User: The target is an Immunity protein 30 domain-containing protein from the Terrabacteria group, possibly just one domain of it.

Target sequence: MSLLIEAMSKMLRIEDEGQRTEAEHYFIEILTFSTFDEIVAMLDKGLTEDWLGLPVWARNQAFRLACLLAPKNSQIRRRAAADLRCFGPDWDGEVQRLEEEAQELEKINQSQSLYQVR

Starting nanobody: QVKLEESGGGLVQAGGSLRLSCAASERLSGPYIMAWFRQAPGAEREFVAVIDYSGYFIYYADSVKGRFTISRDNAKVTVYLQMNNLKREDTAVYFCAVRELSEDSYYRRETAYWGQGTQVTVSS

A model of the two together, with the target as the first chain:
Amino acid sequence: MSLLIEAMSKMLRIEDEGQRTEAEHYFIEILTFSTFDEIVAMLDKGLTEDWLGLPVWARNQAFRLACLLAPKNSQIRRRAAADLRCFGPDWDGEVQRLEEEAQELEKINQSQSLYQVR
Amino acid sequence: QVKLEESGGGLVQAGGSLRLSCAASERLSGPYIMAWFRQAPGAEREFVAVIDYSGYFIYYADSVKGRFTISRDNAKVTVYLQMNNLKREDTAVYFCAVRELSEDSYYRRETAYWGQGTQVTVSS
């Protein structure tokens, strides 16, 4: 189990507000230095286990870093957009930006794939 | 190898301001994330703030929100920490760290490059 998943689980279980704040800061520290694969694994575990559900701010930060780490990955951008869409219209601008980035990447990938096939 | 140089620390009265800088010794070849941490005597190092080269990934510790502002100058490969309304509790050695965002970041936790630290002392 990665340090990131452990940090997430600790943050979600602590009920004391002061201790939870410290755990949230630790989570951001670990997240900041995590790999793409570690972030995706954490997000997948949160979605699969639902009861551990990440708060919106944590999911947003994790997806932002994952997108930065994987600048050519259209799928992670579509995952981020889908996640944000669940949290209301205040996020619509970010959702649109992510979907446009994903679409542009997919056009590039399709062009390269067609060229290589030929 | 990237080397980081922190500056801007010093002695300041409570309520005052300081601006810390963290400059990379050479141009980074790609995108990066820079963060500030601090460590008071006898305490564990604690997170202060983080920003990436685009400003898209940004976060502040609750203890500094509204008082500290992180910013960057990509042309100089420099990150700043504007510290306003300083309190005695802000007394610490402040360190910057940088993480380059490269293809290796997909598979391995990269060791961040750390500066030597700059002392901030807030007097009453």

How does this design sit on the target?

Expert: It lies across a mostly helical surface. Numbering runs sequentially along each chain, without an antibody scheme. The binder's framework meets the target's His25, Ile28, Glu29 and Phe33. CDR2 lies along the target helix carrying Trp57, Gln61, Arg64 and Leu68, and reaches Glu94 and Arg97. CDR3 covers the target from Thr32 to Glu38, along with Leu68 and Ala70.

All structures and binding changes here are computed predictions, and none is confirmed by measurement. Each mutant is compared with the template, meaning the best design so far.

User: What does R99M do in the binder's CDR3?

Expert: The mutant is predicted to bind much more weakly. Arg99 hydrogen-bonds to the target backbone at Thr32 and Ser34 and rests against Phe33. The mutant has no reliable pose, but methionine cannot donate those bonds, which is a likely cause.

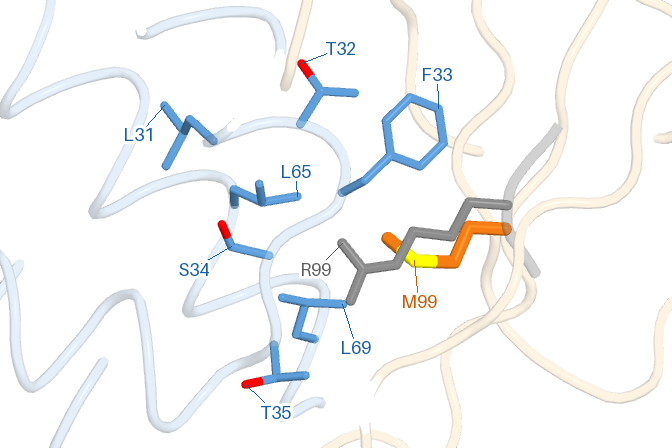
R99M near Thr32, Phe33 and Ser34, with the old side chain gray, the new one orange and target residues blue. The close-ups each come from a single predicted structure, whose polar contacts are dashed; a bond that most other predictions lack is treated as absent in the text.

User: And Y56T, in CDR2?

Expert: Predicted binding is far weaker. Tyr56 lies against the target's Arg64 and Arg97, hydrogen-bonds to Glu94 and Arg97, and makes a backbone hydrogen bond to Arg64. No dependable pose emerges with threonine, which keeps a hydroxyl but is probably too short to reach the same partners.

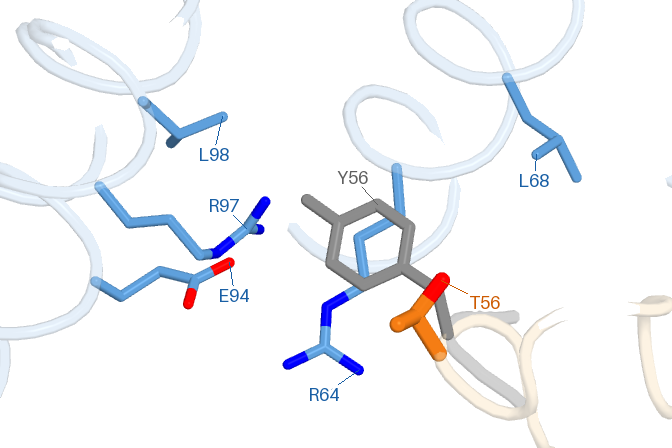
Y56T with the target's Arg64, Glu94 and Arg97.

User: What about S105R in CDR3?

Expert: It is predicted to bind more weakly. Ser105 only grazes the target's Thr35, Phe36 and Leu69. The mutant's placement is uncertain, though a long, charged side chain may be hard to fit beside these largely nonpolar neighbours.

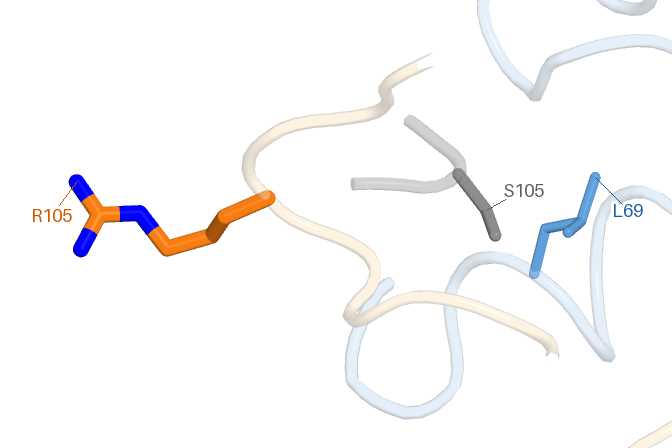
S105R beside the target's Leu69.

User: Next door, how does Y106F fare?

Expert: Predicted binding is about the same. Both tyrosine and phenylalanine sit against the target's Phe36 and Ala70, suggesting that the ring does the work and the hydroxyl adds little. The template keeps tyrosine.

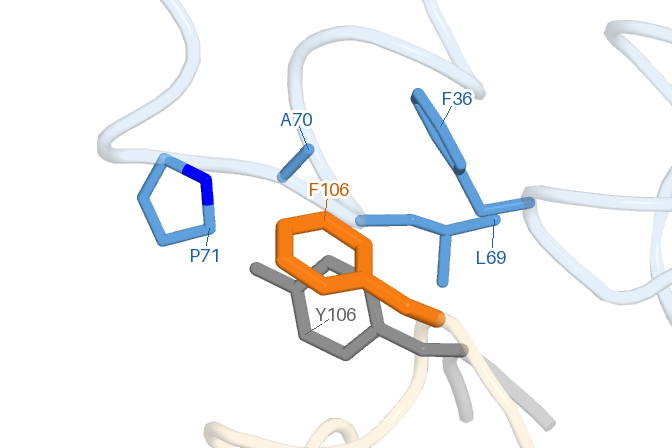
Y106F with the target's Phe36, Leu69 and Ala70.

User: What happens with E110P, also in CDR3?

Expert: This mutant is predicted to bind more tightly, and it becomes the template. Glu110 has no lasting contact with the target, whereas Pro110 settles against its Phe33. Elsewhere, the binder's Leu101 gains contact with Leu69, Tyr106 forms a backbone-to-backbone hydrogen bond with Asp37, and Tyr107 leans on Asp37. Proline restricts the backbone, so it may hold the loop in a suitable shape as well as adding nonpolar surface.

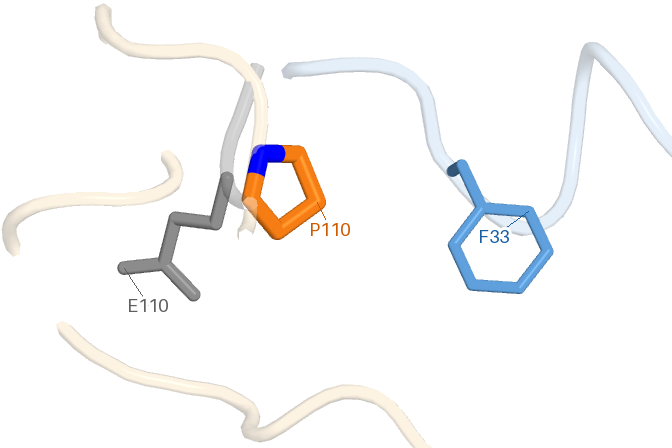
E110P beside the target's Phe33.

User: With Pro110 in place, what does V50S do in CDR2?

Expert: It is expected to bind much more weakly. Val50 only brushes the target's Ile28 and Thr32, and the mutant has no trustworthy pose, so contacts hardly explain the size of the loss. Valine may support neighbouring binder side chains in a way that small, polar serine cannot.

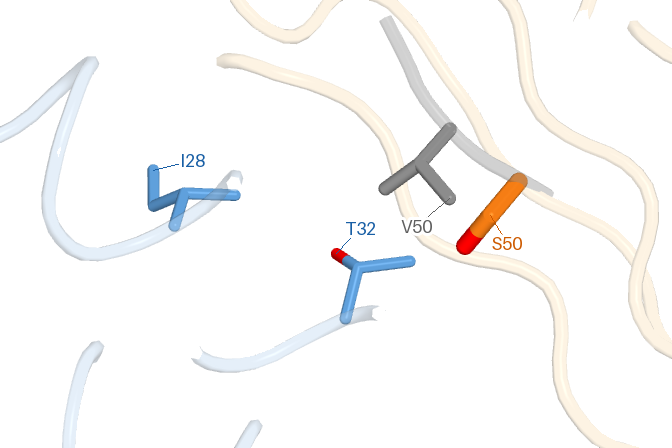
V50S with the target's Ile28 and Thr32.

User: And D52P in the same loop?

Expert: Much weaker binding is predicted. Asp52 rests against the target's Leu68, while the proline mutant cannot be placed with confidence. Proline removes a backbone NH and restricts the chain, which could distort CDR2 and displace its other contacts.

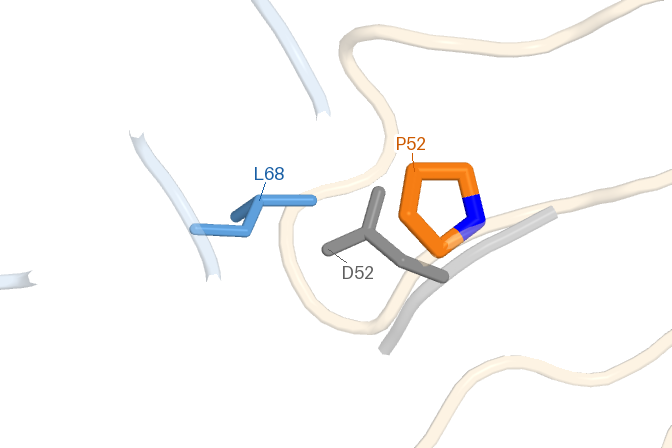
D52P beside the target's Leu68.

User: Back in CDR3, what about Y107F?

Expert: The prediction is essentially unchanged, so Tyr107 stays. Tyrosine lies against the target's Asp37 and hydrogen-bonds to Arg118, whereas phenylalanine merely skims Thr35 and Asp37. That hydrogen bond seems to contribute little, perhaps because water can take its place.

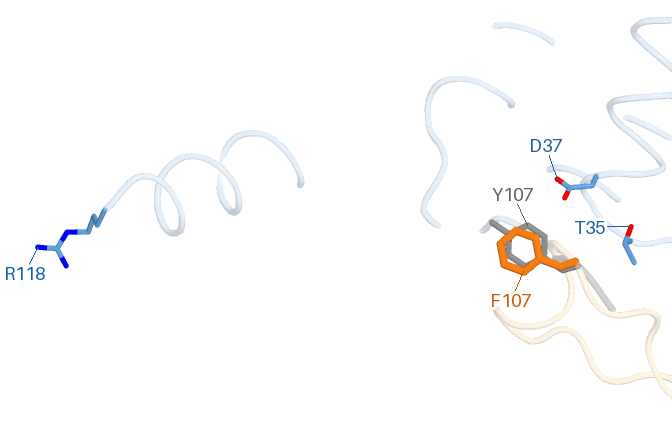
Y107F with the target's Thr35, Asp37 and Arg118.

User: How does S54A in CDR2 compare?

Expert: It is predicted to bind about as tightly as the template, which keeps serine. Ser54 makes only glancing contact with the target's Leu68, and alanine has no consistent contact. The position appears peripheral.

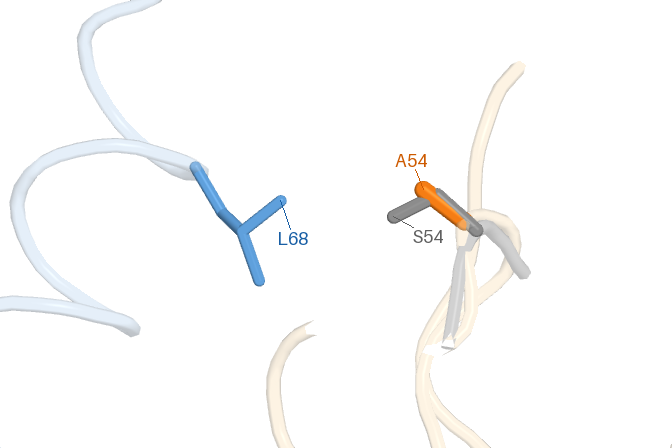
S54A near the target's Leu68.

User: What does Y56F do?

Expert: This replacement is predicted to make the nanobody bind far more weakly. In the current template, Tyr56 contacts the target's Arg64, Leu68, Glu94 and Arg97, with side-chain hydrogen bonds to the last two. Phenylalanine lacks only the hydroxyl, yet yields no reliable pose. Together with the threonine result, this suggests the site needs a hydroxyl held out on a long ring.

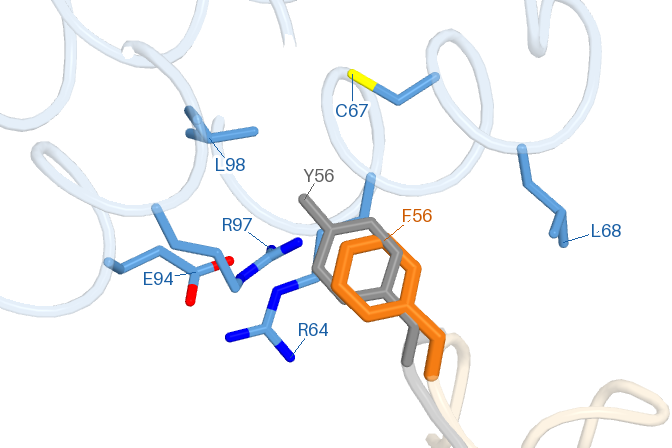
Y56F among the target's Arg64, Leu68, Glu94 and Arg97.

User: And R99K?

Expert: The lysine mutant is predicted to bind much more weakly, and its position on the target is unresolved. Charge alone therefore seems insufficient. Arginine's flat guanidinium group can donate hydrogen bonds in several directions, here to the target backbone at Thr32 and Ser34, and lysine's single amino group probably cannot match that.

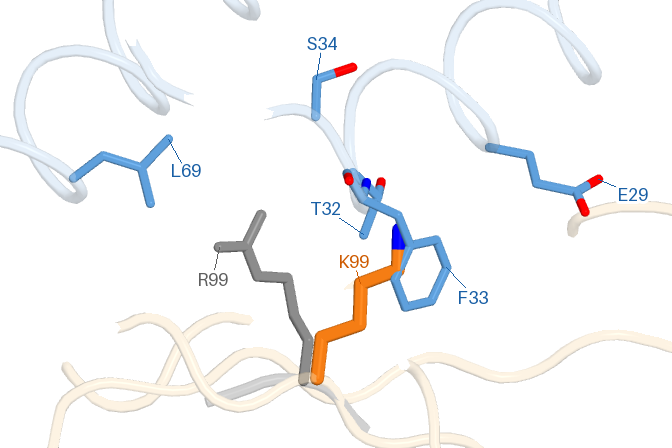
R99K with the target's Thr32, Phe33 and Ser34.

User: What does Y56T do now that the template carries Pro110?

Expert: Again, far weaker binding is predicted, with no settled pose. The CDR3 change apparently does not compensate for losing Tyr56's ring against the target's Arg64 and Leu68, or its reach to Glu94 and Arg97.

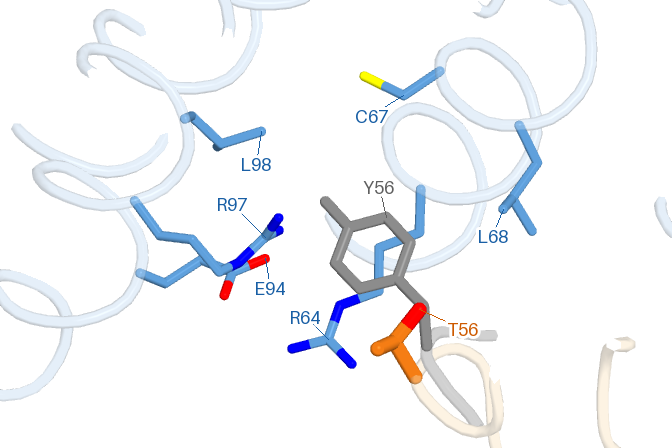
Y56T with the target's Arg64, Leu68, Glu94 and Arg97.

User: What about the neighbouring replacement F57W?

Expert: The mutant is predicted to bind more weakly. Phe57 nestles among the target's Leu31, Gln61, Leu65 and Leu68. Tryptophan keeps Leu65 and Leu68, adds Arg64 and hydrogen-bonds to Gln61, but loses Leu31. The binder's Ile58 also loses its backbone hydrogen bond to Gln61.

The framework shifts too. The binder's Glu46 replaces its Ala61 against the target's His25, and a like-charge pairing of binder Asp62 with target Glu24 gives way to one of binder Glu44 with target Glu22. The larger ring probably pushes the nanobody out of its seat.

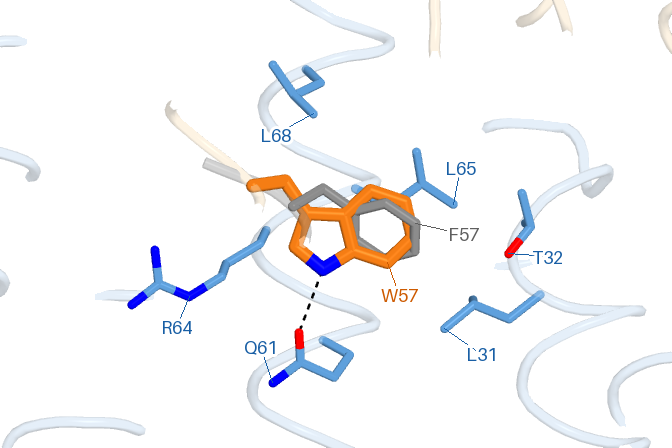
F57W among the target's Leu31, Gln61, Arg64, Leu65 and Leu68.

User: How does R99S fare?

Expert: Binding is predicted to be much weaker, and no convincing pose is found. Serine can hydrogen-bond, but is probably too short to reach the target backbone at Thr32 and Ser34 or to cover Phe33. All three replacements point to a need for arginine's combination of reach and bonding geometry.

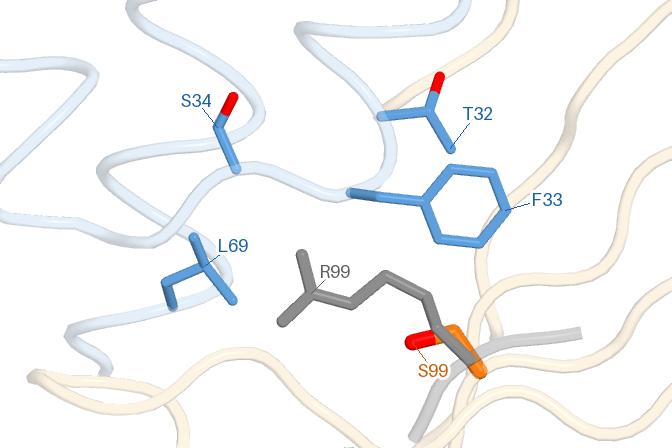
R99S with the target's Thr32, Phe33 and Ser34.

User: And L101Y in CDR3?

Expert: It is predicted to bind far more weakly. Leu101 makes a nonpolar contact with the target's Leu69. With no dependable mutant pose the cause is uncertain, but tyrosine's longer, rigid ring and polar tip may not fit where leucine does.

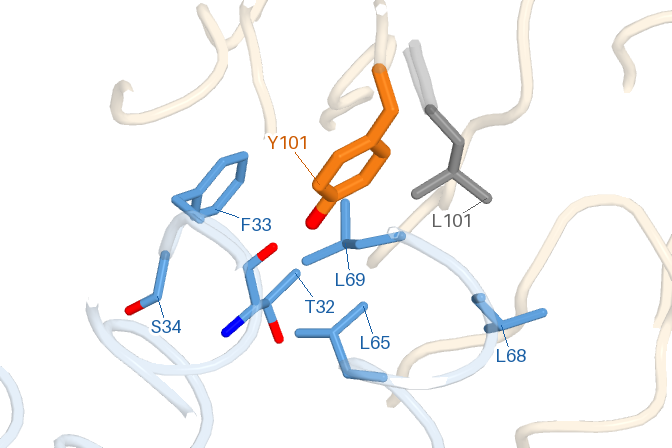
L101Y near the target's Leu65, Leu68 and Leu69.

User: What does A112V do, near the end of CDR3?

Expert: Tighter binding is predicted, so Val112 joins Pro110 in the template. Alanine and valine both touch the target's Phe33, and no new partner appears. Valine's extra methyl groups plausibly cover that ring more fully.

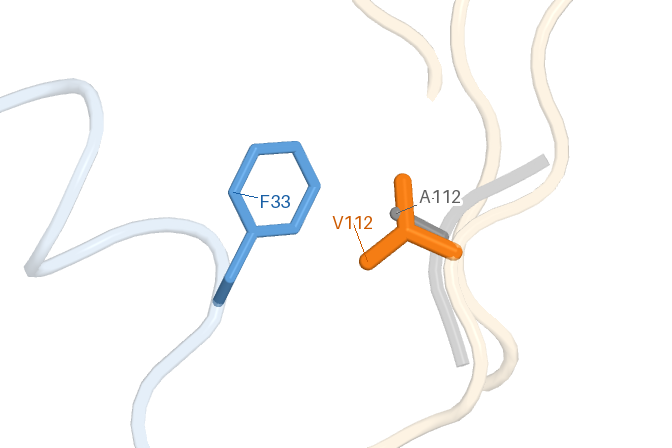
A112V beside the target's Phe33.

User: And I33V, in the binder's CDR1?

Expert: This mutant is predicted to bind more tightly, and Val33 is carried forward. Both isoleucine and valine make only faint contact with the target's Thr32 and Leu65, so the contacts do not explain the gain. A slightly smaller side chain might let its neighbours settle better.

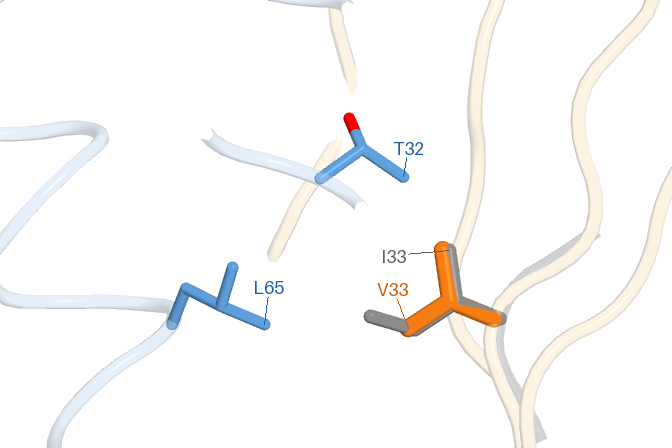
I33V with the target's Thr32 and Leu65.

User: What happens with Y59R in CDR2?

Expert: The prediction is for much weaker binding. Tyr59 lies against the target's Ile28, Trp57 and Gln61, a largely nonpolar patch that suits an aromatic ring. The mutant lacks a reliable pose, but flexible, charged arginine is probably a poor match for that surface.

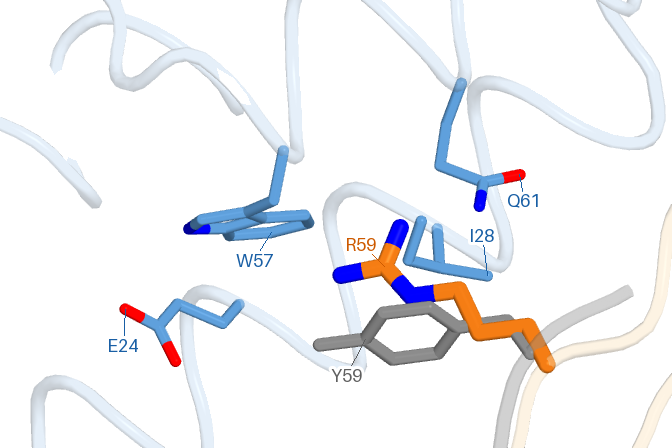
Y59R with the target's Ile28, Trp57 and Gln61.

User: Which design comes out best overall?

Expert: The one carrying I33V/E110P/A112V. It is predicted to bind much more tightly than the starting nanobody, and its interface is modelled with confidence.

Final sequence: QVKLEESGGGLVQAGGSLRLSCAASERLSGPYVMAWFRQAPGAEREFVAVIDYSGYFIYYADSVKGRFTISRDNAKVTVYLQMNNLKREDTAVYFCAVRELSEDSYYRRPTVYWGQGTQVTVSS

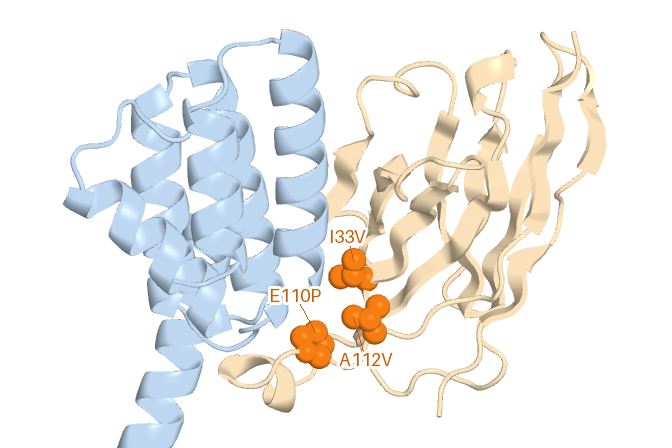
The final complex, with the target pale blue, the binder pale orange and the side chains that differ from the start as orange spheres.

User: So what does this target want from a binder?

Expert: The predictions favor two polar anchors on the binder. One is Arg99, bonding to the target backbone at Thr32 and Ser34. The other is Tyr56, with its ring against the target's Arg64 and Leu68 and its hydroxyl reaching Glu94. Even lysine at 99 or phenylalanine at 56 is strongly disfavored.

Around them, the predictions favor nonpolar side chains of the right size. The binder's Pro110 and Val112 join its Phe37 around the target's Phe33. Binder Phe57 fits against Leu31 and Leu65, Tyr59 against Ile28 and Trp57, and Leu101 against Leu69. Valine is preferred at binder positions 33 and 50, despite little direct contact. Salt bridges from binder Arg45 to target Glu29 and binder Arg109 to target Glu38 persist, though no mutant tests them.

The hydroxyls at binder positions 54, 106 and 107 appear dispensable. The changes to avoid, as predicted, are larger rings at 57 and 101, arginine at 59 or 105, serine at 50, proline at 52 and any of the tested replacements of the two anchors.